Engineer: The target is an ankyrin from Actinomycetes: MPLLHHAIDVEIDSHVQSGEPLHVDATALLLARGADPLRAAGLPAESALDMARRRGHWLAVELIEAQLAARGGATG

The starting minibinder is: SKKSKLTLADLEEAAKKLKPRMQKAKKKFAKKHGGSVPAATGTPPKDPAIRKELVAMLLKPTKEAVKEADDILDQIQ

Modelled complex:
Amino acid sequence: MPLLHHAIDVEIDSHVQSGEPLHVDATALLLARGADPLRAAGLPAESALDMARRRGHWLAVELIEAQLAARGGATG
Amino acid sequence: SKKSKLTLADLEEAAKKLKPRMQKAKKKFAKKHGGSVPAATGTPPKDPAIRKELVAMLLKPTKEAVKEADDILDQIQ
């Protein structure tokens, strides 16, 4: 499993088990290091963004969308 | 050698260091916004400005943690 998918899965699972409020520690780190949130993995294949949306991890979606906007926000 | 690809072990160690900074940011957010932080799943805040503010408050300590991790790797010399 790619690290970004793993991070999103672990963060969702940790929230469910502990009841802790929203956290995105590992997801944020991977995005800052240049992880590709659109890379599909698994069977059926889904991206980390797709997984975050499907699992309802709205904060991960927001972080990923901010990275994607930065990638596509350059003029040209 | 310069940067290496982030491994699962590197991720777990960095996340442990980042966790208390994220918790501090979440508590600060909670005080500003009525004493709670939205759940990671379920219904997000309807106001996009609130969502963006939370993202910004979490990204700042994340960038610091990535820089510290990179500095530690560079200090091995």
């Amino acid at each position: 499993m790619p690290l970004l998918h793993h991070a999103i899965d672990v963060e969702i699972d940790s929230h469910v088990q502990s009841g802790e409020p929203l956290h995105v520690d590992a997801t944020a780190l991977l995005l800052a290091r240049g992880a590709d949130p659109l890379r599909a993995a698994g069977l059926p294949a889904e991206s980390a963004l797709d997984m975050a949306r499907r699992r309802g991890h709205w904060l991960a979606v927001e972080l990923i969308e901010a990275q994607l906007a930065a990638r596509g926000g350059a003029t040209g | 050698s310069k940067k290496s690809k982030l491994t699962l072990a590197d991720l777990e160690e960095a996340a442990k260091k980042l966790k208390p900074r994220m918790q501090k940011a979440k508590k600060k957010f909670a005080k500003k916004h009525g004493g709670s932080v939205p759940a990671a799943t379920g219904t997000p805040p309807k106001d996009p400005a609130i969502r963006k503010e939370l993202v910004a408050m979490l990204l700042k300590p994340t960038k610091e943690a990535v820089k510290e991790a990179d500095d530690i790797l560079d200090q091995i010399q």

How does it sit?

Analyst: Every structure and binding effect here comes from prediction, not laboratory measurement. Binder helix 1 lays L11, L18 and M22 along the target's V24 to L30 stretch. Helix 2 and the following loop gather around target W58. Helix 3 crosses target L63 and L29, with salt bridges from binder R51 to target E62 and binder D70 to target R33. This is our working design.

Engineer: Does it bind better with P44->V, V55->I and V66->W?

Analyst: No, the prediction is worse. Originally, these positions touch target W58, E62/L63 and L29/R33, respectively. The variant cannot be placed reliably, so no single replacement takes the blame.

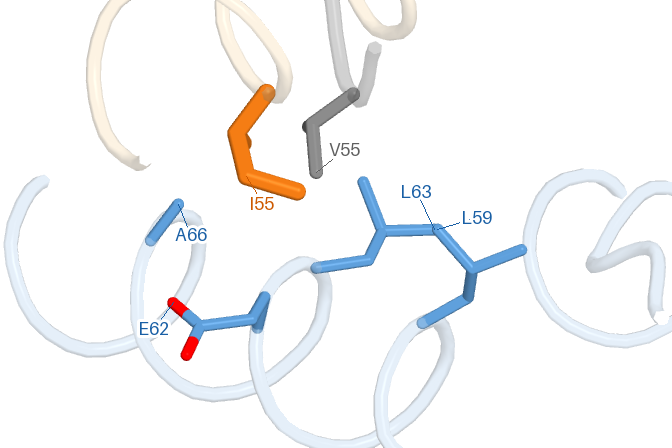
V55->I beside target L59, E62, L63 and A66, with the old side chain gray, the new orange and target residues blue. In every panel, a dashed line is a polar contact in that particular model; some don't hold up in repeat predictions, and the text doesn't count them.

Engineer: Is the variant with R51->L, L59->M and A65->P worth pursuing?

Analyst: No, it is predicted to bind worse, and its placement is uncertain. Leucine cannot keep the salt bridge to target E62, and proline may disrupt helix 3, but the effects aren't separated.

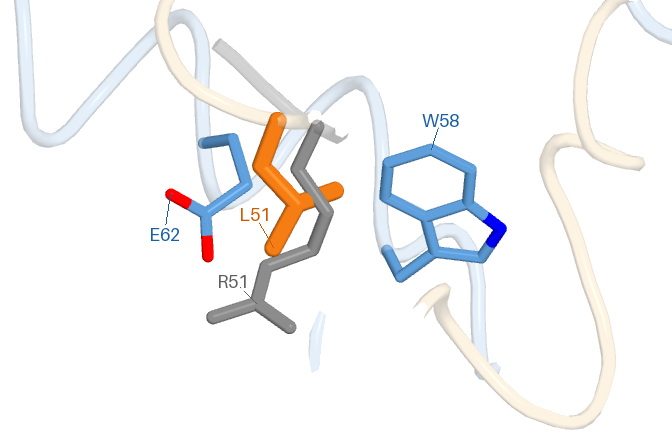
R51->L beside target W58 and E62.

Engineer: Verdict on L8->K?

Analyst: Neutral, as computed. Either side chain rests against target H6, lysine presumably using its hydrocarbon stem as leucine would. The working design stays.

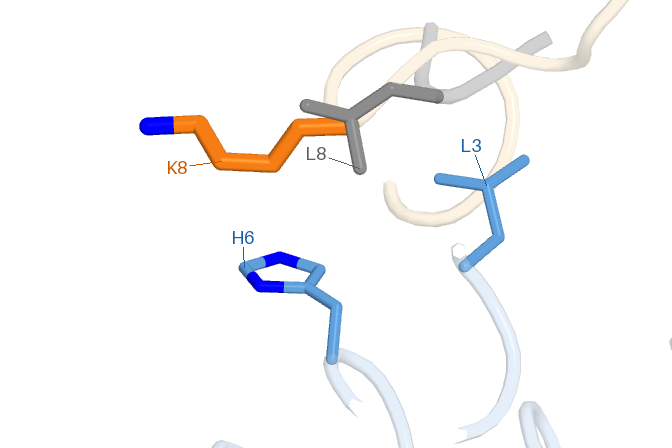
L8->K beside target L3 and H6.

Engineer: What would you expect from L8->K, P38->L and A65->F together?

Analyst: Probably stronger binding. Binder K8 still meets target H6, position 38 moves from target W58 to P21, and F65 lies against target L29, which alanine only grazes. Since L8->K alone is neutral, the larger hydrophobic side chains may supply the gain. All three enter the working design.

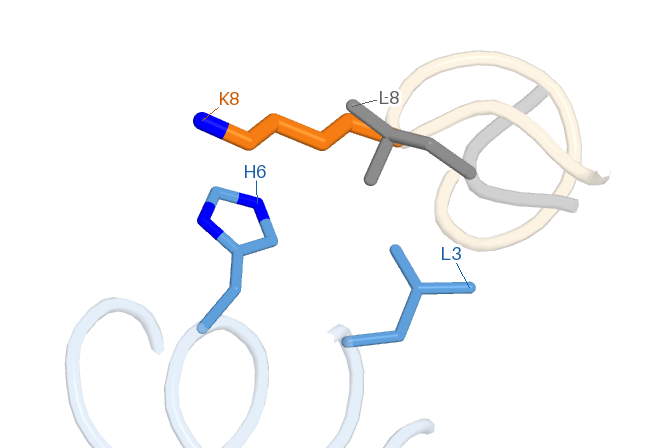
L8->K in this combination, with target L3 and H6.

Engineer: True or false: M22->K would favor binding.

Analyst: False; predicted binding is far worse. The helix 1 methionine rests on target V24 and D25, while the lysine variant has no dependable pose. Even beside an acidic residue, this spot seems to prefer an uncharged side chain.

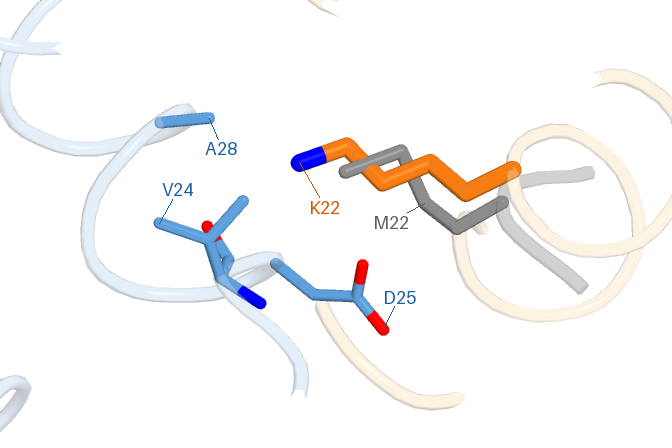
M22->K near target V24, D25 and A28.

Engineer: Does the binder do better with L59->M alone?

Analyst: Yes, far better in the prediction. On helix 3, leucine touches target L63; methionine keeps that and also reaches target A28. Its flexible, unbranched chain plausibly fits between the two target helices. It joins the working design.

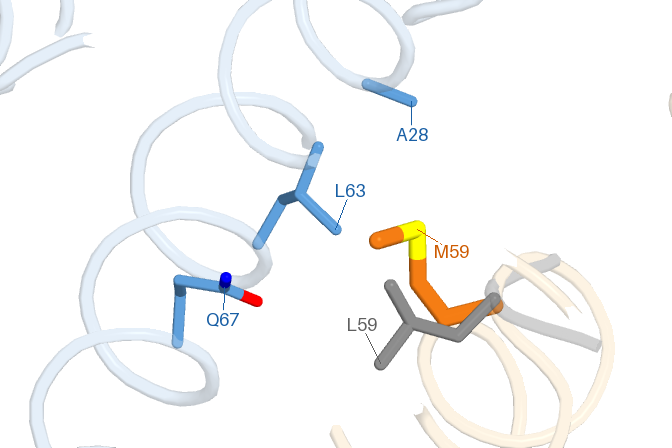
L59->M among target A28, L63 and Q67.

Engineer: Is K19->R with K26->I worth pursuing?

Analyst: No, modelled binding is worse. Arginine preserves the salt bridge to target D25 and adds contact with target H23. Isoleucine, however, cannot make lysine's hydrogen bond to the backbone of target L22, which may be the cost.

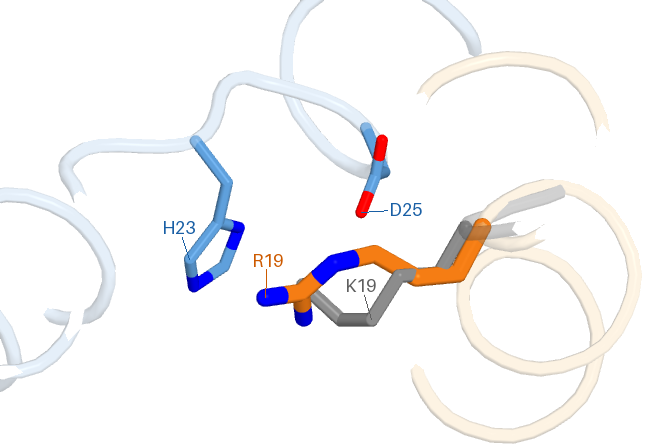
K19->R beside target H23 and D25.

Engineer: Verdict on F65->A?

Analyst: Strongly detrimental, by prediction. In the working design the ring covers target A28 and A32, whereas alanine holds no lasting contact. This trial isolates position 65 and suggests that those small target residues leave room for a large hydrophobic partner.

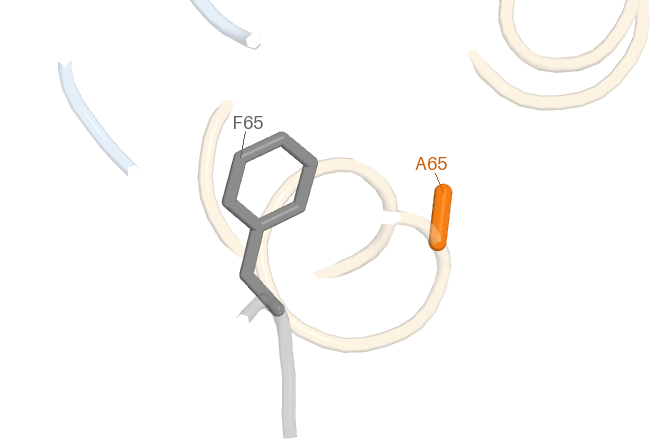
F65->A, with the old binder laid onto the new pose.

Engineer: What should P44->K with M59->L do to binding strength?

Analyst: Probably weaken it. Position 44 stays against target W58. Leucine at 59 touches target L63 and Q67 but gives up A28, consistent with methionine's earlier advantage, though losing the loop's rigid proline may also matter.

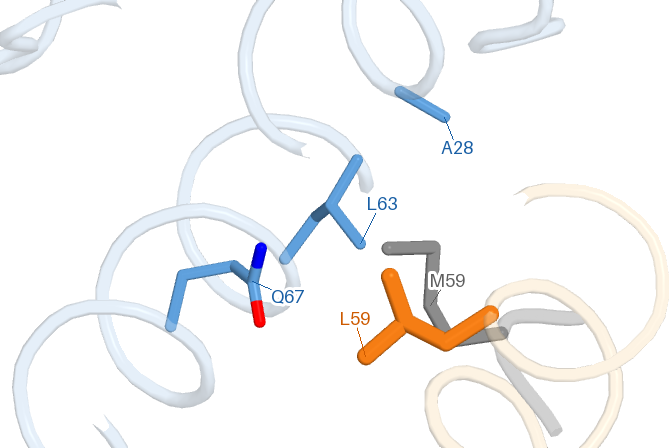
M59->L among target A28, L63 and Q67.

Engineer: True or false: K19->A with T43->S would favor binding.

Analyst: False; it is expected to disfavor binding. Position 43 only brushes target W58 either way. Alanine at 19 forfeits the salt bridge to target D25, the likelier cause.

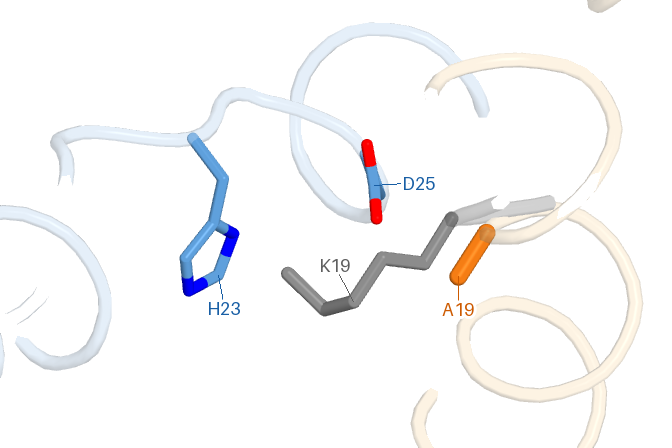
K19->A near target H23 and D25.

Engineer: Is binding better with G42->S and A69->L?

Analyst: Yes, it is computed to be better. Serine skims target W58 much as glycine does, and leucine finds no stable partner where alanine grazes target L29 and A32, so their own contacts don't explain it. Elsewhere, binder T41, L54 and T62 gain contact with target L59, W58 and A28, respectively, perhaps through a shift in seating. Both replacements are carried forward.

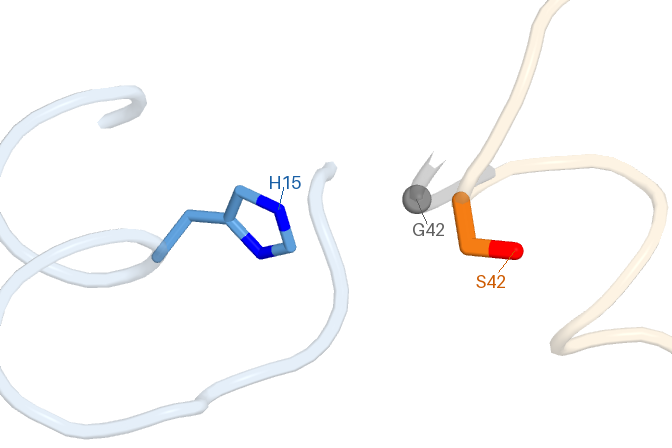
G42->S near target H15.

Engineer: Is D10->Q with T62->S worth pursuing?

Analyst: No, predicted binding is far worse. Binder position 10 has no regular target partner before or after. Binder T62 sits against target A28, and serine, lacking the methyl group, loses that contact. This points to position 62 without isolating it.

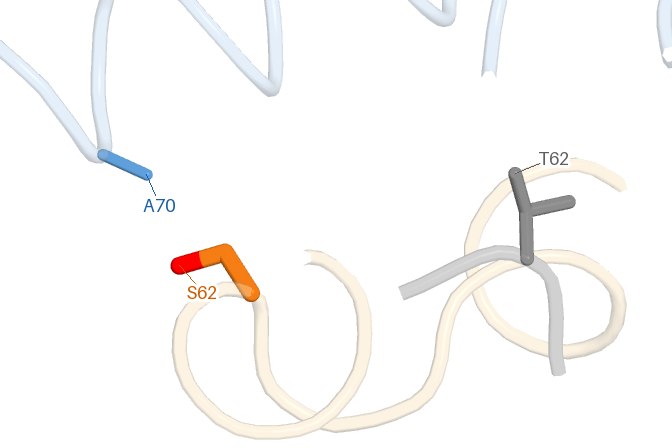
T62->S with target A70, the old binder overlaid on the new pose.

Engineer: Verdict on K19->R, V55->I and T62->S?

Analyst: Strongly detrimental, as modelled. Arginine keeps the bridge to target D25, and isoleucine keeps valine's contacts with target E62 and L63. Serine again lets go of target A28, while binder F65 and V66 also lose contacts, suggesting that helix 3 sits less snugly.

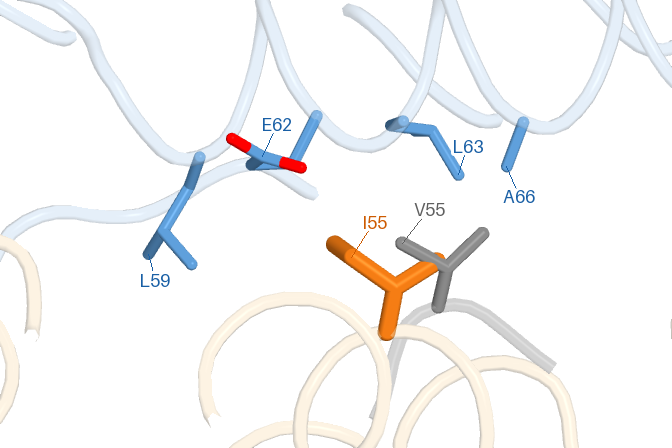
V55->I among target L59, E62, L63 and A66.

Engineer: What would you expect D70->S to do, if anything?

Analyst: Probably weaken binding. Aspartate pairs with target R33, and the short, neutral serine finds no partner. No other contact changes, so the salt bridge appears to contribute.

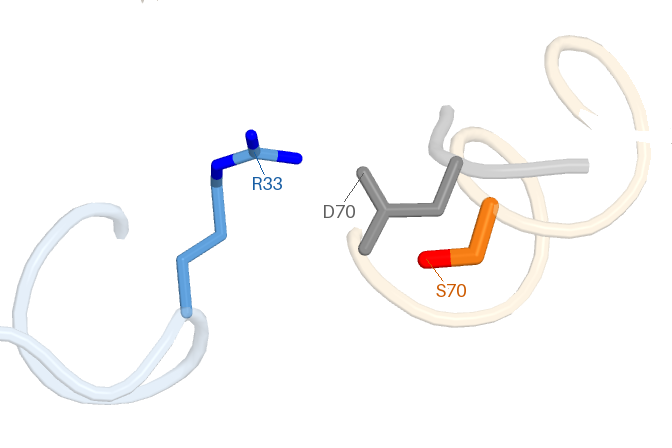
D70->S beside target R33.

Engineer: True or false: K8->W with M22->D would favor binding.

Analyst: False; the prediction falls steeply. Tryptophan keeps target L3 and H6 and adds A7 and V10. But aspartate puts a negative charge beside target D25, where methionine rests, and binder K19 loses its bridge to that residue. Repulsion plausibly outweighs anything the ring offers.

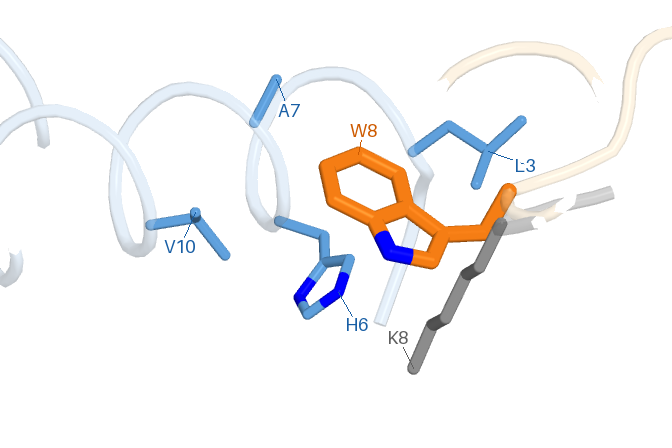
K8->W beside target L3, H6, A7 and V10.

Engineer: Does the binder do better with V55->I and V66->A?

Analyst: No, far worse by prediction. Position 55 retains target E62 and L63. Valine at 66 nestles against target L29, A32 and R33, which alanine scarcely reaches. That lost packing is a likely cause, although every trial containing V55->I also fares worse.

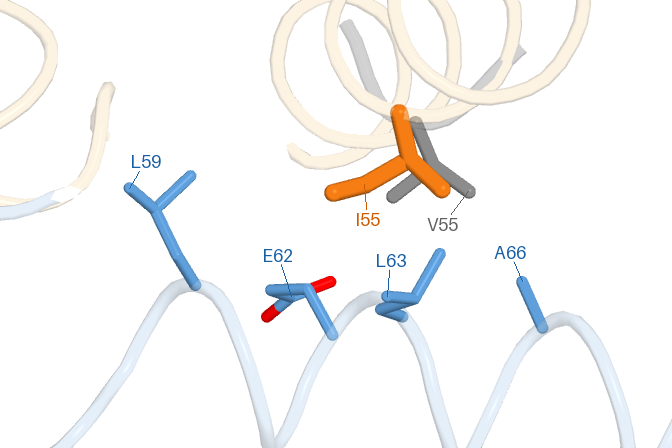
V55->I with target L59, E62, L63 and A66.

Engineer: Is T62->S with V66->A worth pursuing?

Analyst: No, it is expected to bind far worse. Position 62 loses target A28, and position 66 loses target L29, A32 and R33. Binder L69 now reaches target L29, apparently too little to offset trimming successive turns of helix 3.

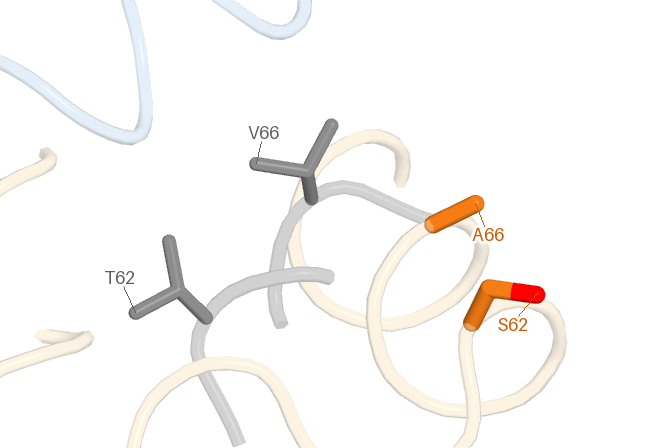
V66->A and T62->S, with the old binder laid onto the new pose.

Engineer: Which design comes out best overall?

Analyst: The one carrying L8->K, P38->L, G42->S, L59->M, A65->F and A69->L. It is predicted to bind far better than the start, with a confidently modelled interface: SKKSKLTKADLEEAAKKLKPRMQKAKKKFAKKHGGSVLAATSTPPKDPAIRKELVAMLMKPTKEFVKELDDILDQIQ

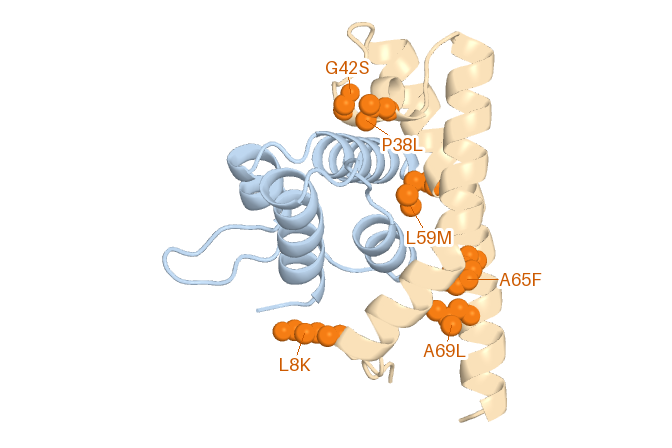
The final complex, with the target pale blue, the binder pale orange and side chains that differ from the start as orange spheres.

Engineer: So what does this target want from a binder?

Analyst: The predictions favor filling the hydrophobic surface around target A28, L29, A32 and L63 from helix 3. The clearest evidence is for a flexible methionine at binder position 59 and a large aromatic at 65, each tested alone. The branched side chains of binder T62 and V66 also seem important, though they change only in combinations.

Around that core, the favored design pairs opposite charges: binder D70 with target R33 and, on less direct evidence, binder K19 with target D25 and binder R51 with target E62. It also keeps binder L11 and L18 on the target's D25 to L30 stretch, an uncharged methionine at 22, and binder T41, P44, P45 and L54 around target W58.

The predictions argue against either charge at binder position 22, shrinking 62, 65 or 66, and removing the salt bridges. Added contact at one position is no assurance of a gain when a neighboring part of the interface loses its fit.